Designing a minibinder against an M15 family metallopeptidase from Actinomycetes

Target sequence: MTVTHLDFTGTPRTGRLVVRDDVAQAVADVFRDLYAQRFPVERIEPVEAYGGSDDASMAANNTSAFNCRATTGGTGFSEHSYGTAIDLDPVQNPYVRGTTVLPEAGRAHLERTPAPGRVLAGDPVVEAFAARGFSWGGTWRTLKDYQHFSLSGG

Starting binder sequence: REVSDEEYERVAREAIREHGGERLANGEYDEDTRALLEGMRKVRIDKDTPFDEMMFEVIDLMGVTSFDEIGRLARRFGPILRRFYEELKALIAQ

Predicted starting complex, target first:
């Protein structure tokens, strides 16, 4: 799917996300809200542009989608149950566990105070995702994944 | 209600058997599946724990530190971890 976003200079860009059909409208609505908020998103490119490397994608501050595949037809799980996740501005919103910070450039963003592209508790970004059933990894207890928004429910 | 260590073990083994039963020629699970079981034994959740939180904790307990490996394991073991999560949530709700 195609999305419109503002980059960190305030320039409109067209990006691409690969998501399942059954979540595409919810994702479109989220990115429409983020654009209206003027929330900066550096780039939105398929991971194939990075040779399929999530490490390379996140180091480039790429916003991307993760989709879980059904593994067997008889498991009792639907593709929706395995969820879609969006990883938003990974440099400003690092994965943090103990002393591990991914991507490494995210070390400049460990202090969770307001700045362009940082996702904070209670922000309109978090509310936009929550309105479409996505939960935020910034509330996790044993590790923090500030970039991570997952449609996995409880 | 609290879910016992024995219940975690049972639910973990059932989820692996039902969804991930890739066995080596000698009948044993491969190294990644055995590491998954160890992580599933250690993780603890409550009624408010979202699935992805539990999944990333289990994968972290498997000892990986790159997004490429996190993504690979999440794609491979996502169905097993979903089954494990759903059963634990059902037990918690009793």
């Amino acid at each position: 799917m195609t999305v419109t976003h503002l980059d960190f200079t305030g320039t409109p860009r067209t990006g691409r996300l690969v998501v399942r059909d059954d979540v595409a409208q919810a994702v479109a609505d989220v990115f429409r809200d983020l654009y209206a908020q003027r929330f900066p998103v550096e780039r939105i490119e398929p991971v194939e542009a990075y040779g399929g490397s999530d490490d390379a994608s996140m180091a480039a501050n790429n916003t991307s989608a993760f989709n879980c595949r059904a593994t067997t037809g008889g498991t009792g799980f639907s593709e929706h149950s395995y969820g879609t996740a969006i990883d938003l501005d990974p440099v400003q919103n690092p994965y943090v566990r103990g002393t591990t910070v991914l991507p490494e450039a995210g070390r400049a963003h460990l202090e969770r105070t307001p700045a362009p592209g940082r996702v904070l508790a209670g922000d309109p970004v978090v509310e936009a995702f929550a309105a479409r059933g996505f939960s935020w990894g910034g509330t996790w207890r044993t590790l923090k994944d500030y970039q991570h928004f997952s449609l996995s429910g409880g | 209600r609290e879910v016992s260590d024995e219940e975690y073990e049972r639910v973990a083994r059932e989820a692996i058997r039902e969804h991930g039963g890739e066995r080596l020629a000698n009948g044993e699970y491969d190294e990644d599946t055995r590491a998954l079981l160890e992580g599933m034994r250690k993780v603890r959740i409550d009624k408010d724990t979202p699935f992805d939180e539990m999944m990333f904790e289990v994968i972290d307990l498997m000892g990986v530190t790159s997004f490429d490996e996190i993504g690979r394991l999440a794609r491979r073991f996502g169905p097993i971890l979903r089954r494990f999560y759903e059963e634990l949530k059902a037990l918690i709700a009793q």

All structures and outcomes here are predictions from computation, and none has been checked by experiment.

Design 1. The substitution S66->Y replaces a binder loop serine that only grazes target D55 and L102. Predicted affinity falls. The tyrosine packs against D55, but this loop may accommodate a bulky ring poorly. The starting binder remains the reference, the best design so far.

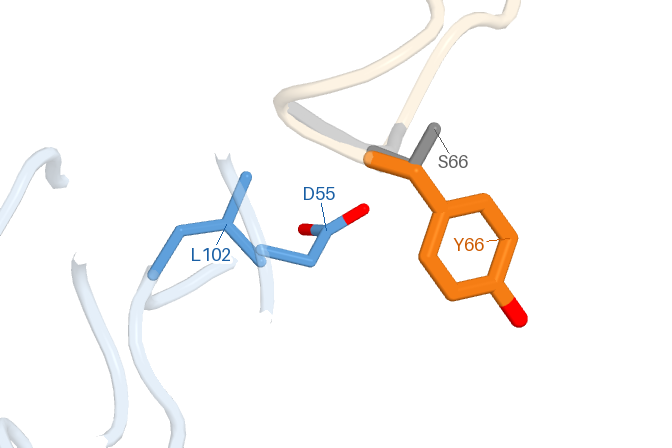
S66->Y beside target D55 and L102, with the old side chain gray, the new one orange and target residues blue. Only one of the repeated predictions is pictured each time, with dashes for its possible hydrogen bonds; the text follows the consensus of the predictions, so the two can differ.

Design 2. G78->F changes a glycine in the binder's fourth helix that has only a glancing contact with target C68. Computed binding goes up sharply. The ring packs against target C68, A70, Y82 and G83, probably burying surface that glycine leaves uncovered. This becomes the reference.

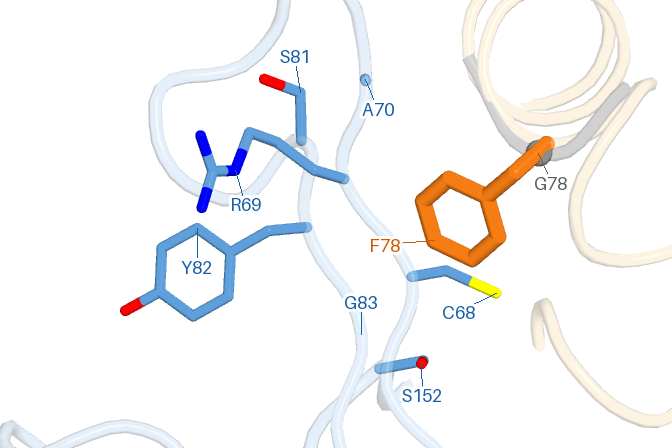
G78->F near target C68, A70, Y82 and G83.

Design 3. D52->R, S66->F, A74->G and F78->L come together. Binder D52, in the third helix, packs on target W140 and hydrogen-bonds to H148, S150 and S152. S66 skims target D55, A74 rests on target F66, and F78 covers the C68 patch. The set is predicted to be very harmful. The complex cannot be modelled reliably, so there are no new contacts to read. Replacing a small hydrogen-bond acceptor with long, cationic arginine is one plausible cause among several.

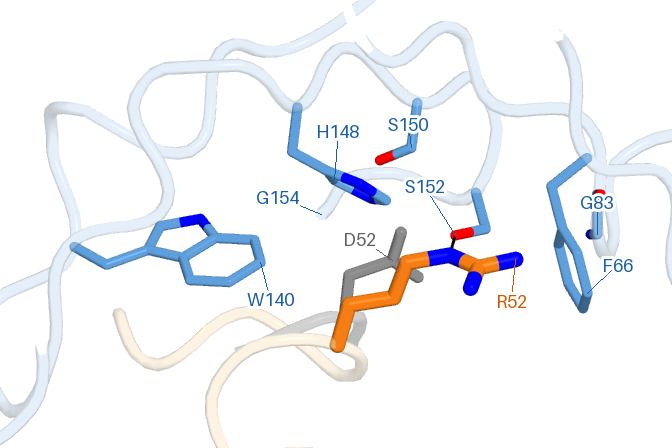
D52->R near target W140, H148, S150 and S152.

Design 4. The substitutions are F51->L, F56->L, F78->V and P79->E. In the reference, binder F51 contacts target S152 and G153, F56 packs on W140 and H148, F78 covers the C68 patch, and P79 meets A70. Predicted affinity falls steeply. L51 merely brushes target G154, L56 keeps only W140, V78 keeps only C68, and E79 makes little contact. Shrinking three aromatic side chains at once probably leaves the interface underpacked.

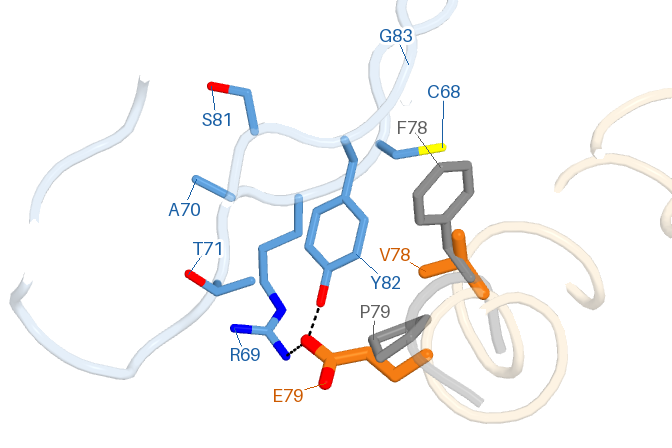
F78->V and P79->E near target C68, R69, A70 and T71.

Design 5. D52->I removes the binder carboxylate bonded to target H148, S150 and S152, while S66->H changes the serine near target D55. The pair is expected to reduce affinity. Binder H66 gains a hydrogen bond to D55, and I52 still packs on S150 and S152. However, an isoleucine side chain cannot hydrogen-bond, and the lost polar network may outweigh the gains.

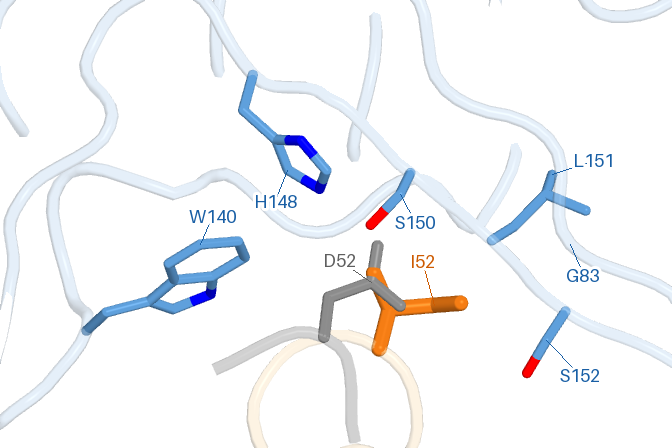
D52->I near target W140, H148, S150 and S152.

Design 6. S66->D and D68->E alter the start of the fourth helix. Binder S66 lies by target D55, and D68 hydrogen-bonds to target S53 and the backbone of D54 and D55, despite their like charge. Computed binding goes down markedly. E68 keeps S53 but loses the backbone bonds, neighbouring binder F67 loses its bond to D55, and D66 adds negative charge beside D55. Both repulsion and the extra length of glutamate could contribute.

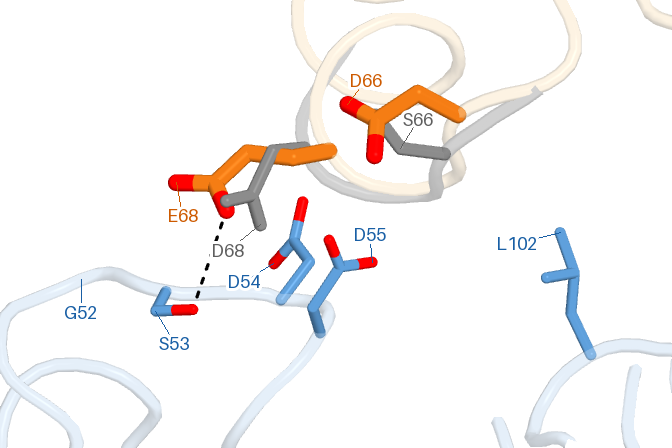
D68->E and S66->D near target S53, D54 and D55.

Design 7. This design combines E57->D, A74->V, R75->Q and F78->Y. Binder E57 hydrogen-bonds to target T142, A74 touches target F66, R75 forms a salt bridge with D54, and F78 sits on the C68 patch. Together they are predicted to be harmful. D57 gains a salt bridge to target R97, V74 stays on F66, and Q75 and Y78 bond to the backbone of N67 and G83, respectively. These gains may not repay the lost D54 bridge and the lost ring packing on A70 and Y82.

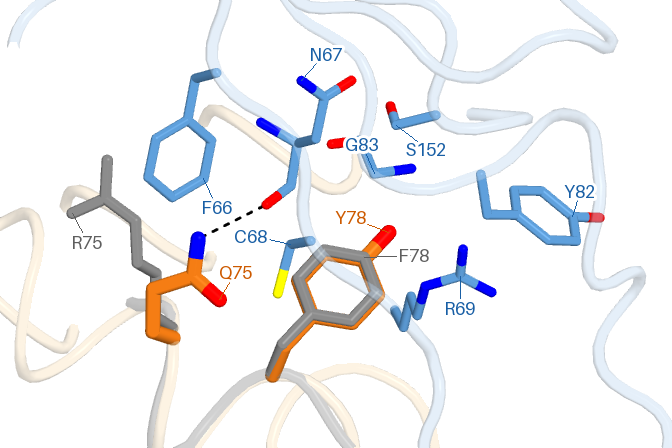
F78->Y and R75->Q near target F66, N67, C68 and G83.

Design 8. S66->R and I70->V change binder residues that lightly touch target L102, with S66 also near D55. Predicted affinity falls. R66 makes a salt bridge with D55, but V70 has no lasting contact and binder F67 stops packing on target D54. An exposed salt bridge may be worth too little to offset looser packing.

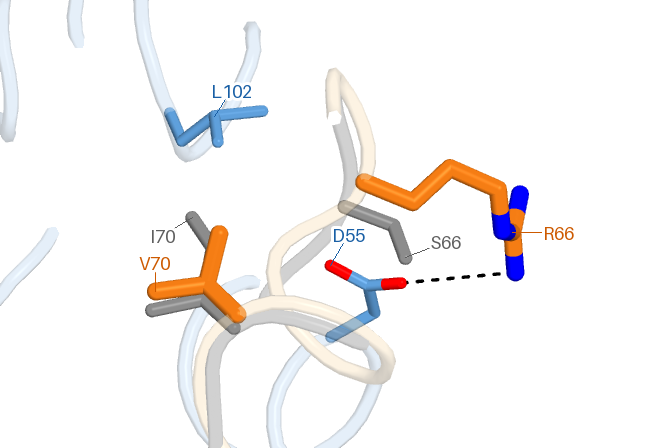
S66->R and I70->V near target D55 and L102.

Design 9. Here the substitutions are E53->D, F56->Y, F67->L and F78->I. Binder E53 hydrogen-bonds to target R141 and T142, and F56 packs on W140 and H148. F67 lies against target D54, D55, M58, Y95 and L102, and F78 against the C68 patch. The combination is expected to reduce affinity greatly. No dependable binding geometry emerges, so contacts cannot explain the result or single out a substitution.

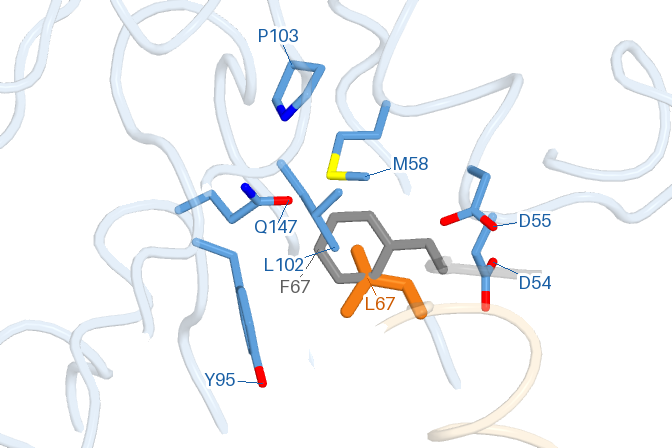
F67->L near target D54, M58, Y95 and L102.

Design 10. D60->F replaces a third-helix aspartate that forms a salt bridge with target R97, and G71->K replaces a fourth-helix glycine just within reach of target D54 and F66. Computed binding goes up. K71 packs on both and forms a salt bridge with target D87. F60 packs on R97, while binder E57 leaves T142 to take over the R97 bridge. The design seems to add packing and charge pairing, though the two effects cannot be separated. It is the new reference.

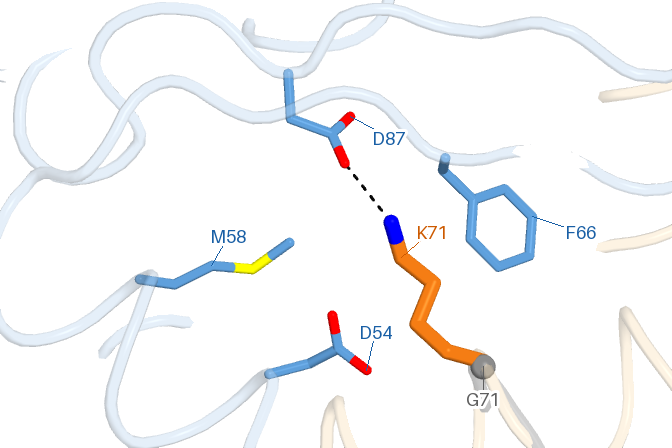
G71->K near target D54, F66 and D87.

Design 11. S4->T, E38->R, F67->M and F84->Y are made together. Of these binder residues only F67 steadily contacts the target, at D54, D55, M58, Y95, L102 and P103. The set is predicted to be helpful. M67 gives up packing on D55 and P103 but keeps the rest, including the backbone bond to D55, and the other three stay out of contact. Flexible methionine may fit more easily, or the remote changes may favor the binder's fold; the contacts do not settle it. All four enter the reference.

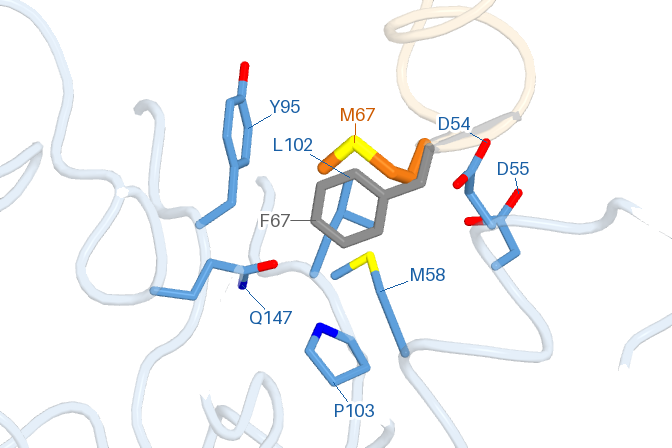
F67->M near target D54, M58, Y95 and L102.

Design 12. This design carries F51->I, D52->E, E57->V and F78->N. Binder F51 contacts target S152 and G153, D52 bonds to H148, S150 and S152, E57 pairs with R97, and F78 spans the C68 patch. Predicted affinity falls a long way. I51 loses contact, E52 keeps a hydrogen bond only to S150, V57 cannot form the salt bridge, and N78 reaches only C68. The damage is probably shared, and even a charge-preserving change at position 52 appears to disturb its network.

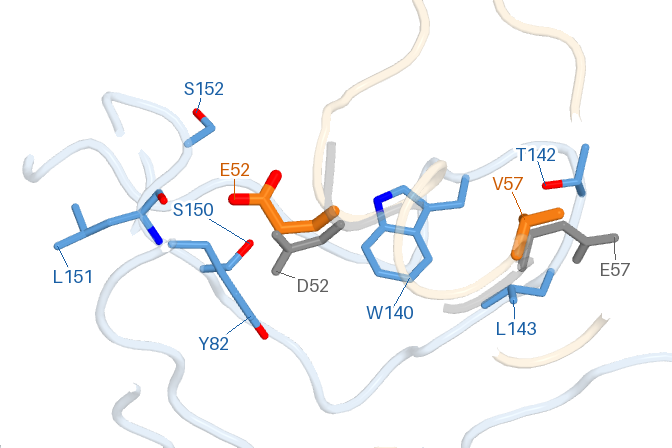
D52->E and E57->V near target W140, T142, S150 and S152.

Design 13. Y85->D changes a fourth-helix tyrosine that only brushes target G154. It is predicted to be harmless, with no clear gain. The aspartate makes no lasting contact, and binder R82 loses its hydrogen bond to the backbone of target S152, which suggests that this edge contributes little. The reference stands.

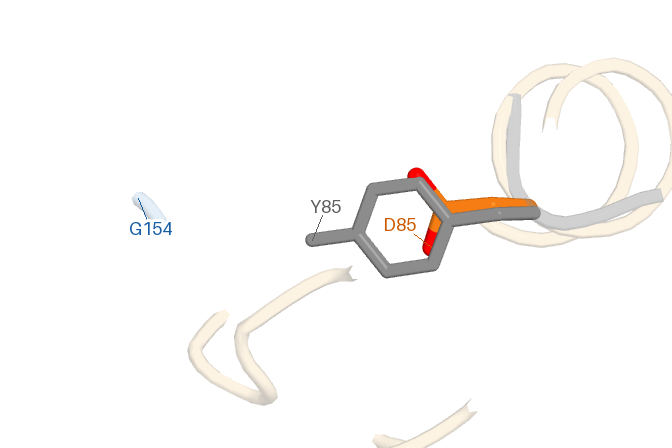
Y85->D near target G154.

Design 14. F78->W enlarges the binder ring that packs on target C68, R69, A70, G83 and S152. Computed binding is essentially unchanged. Tryptophan picks up target S81 and Y82 but gives up S152, so the two rings seem to cover the patch about equally well. The reference keeps F78.

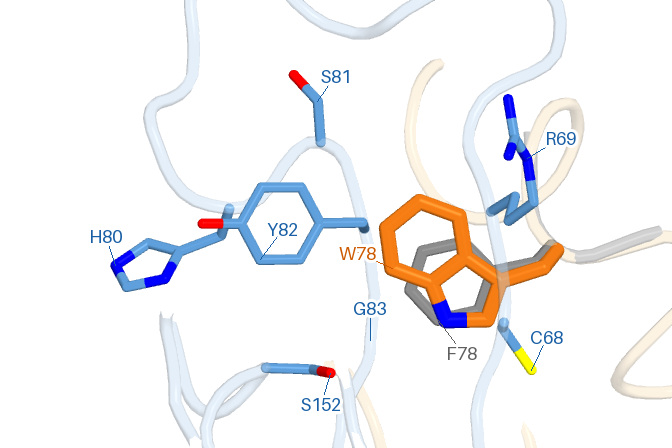
F78->W near target C68, R69, S81, Y82 and G83.

Design 15. E86->Y replaces a fourth-helix glutamate with no stable target contact. Predicted affinity holds level. The tyrosine only skims target G153 and G154, while binder F51 and D52 lose packing on S152. The ring probably buries too little to matter, and it is not carried forward.

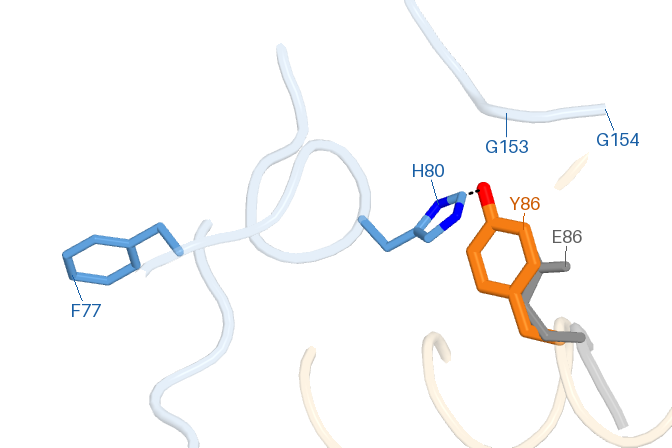
E86->Y near target G153 and G154.

Design 16. H19->Q changes a residue in the binder's first helix that makes no regular contact with the target. It is expected to leave affinity about the same. Q19 gains a backbone hydrogen bond with target T72, and binder P79 also packs there, but such peripheral contacts apparently add little. The reference is retained.

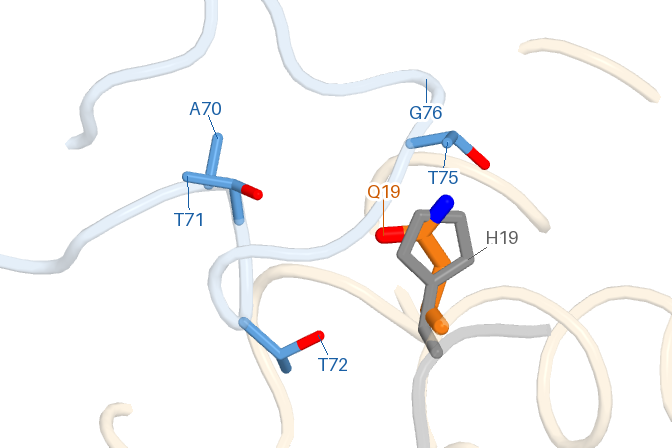
H19->Q near target T71 and T72.

The best overall is design 11, with a predicted affinity far above that of the starting binder and a confidently modelled interface. It carries S4->T, E38->R, D60->F, F67->M, G71->K, F78->W's parent substitution G78->F, and F84->Y.

Final binder sequence: REVTDEEYERVAREAIREHGGERLANGEYDEDTRALLRGMRKVRIDKDTPFDEMMFEVIFLMGVTSMDEIKRLARRFFPILRRYYEELKALIAQ

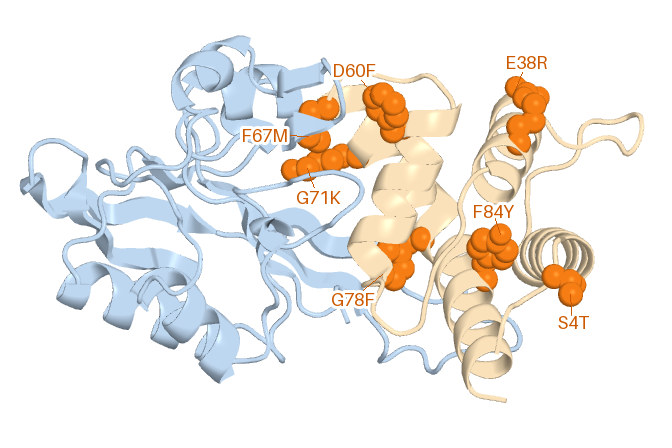
The final complex, with the target pale blue, the binder pale orange and side chains that differ from the start as orange spheres.

The predictions favor an interface carried by the binder's third and fourth helices. The clearest preference is for a large aromatic side chain, phenylalanine or tryptophan, at binder position 78, over target C68, A70 and G83. Evidence at the other main positions comes from combined substitutions and is less certain. On the third helix, it favors aromatic F51 and F56 against target S152, W140 and H148, and short, acidic D52 bonded to H148, S150 and S152. Binder E53 reaches target R141 and T142, while acidic E57 and aromatic F60 meet R97. On the fourth helix, it favors hydrophobic M67 against target M58, Y95 and L102, D68 bonded to the backbone of D54 and D55, and cationic K71 and R75 facing the acidic D54 and D87 region.

The predictions argue against smaller side chains at binder position 78, against changing D52 or lengthening D68, and against replacing S66, since every design that does any of these loses computed affinity. The changes tried at the rim, at binder positions 19, 85 and 86, offer no clear predicted benefit.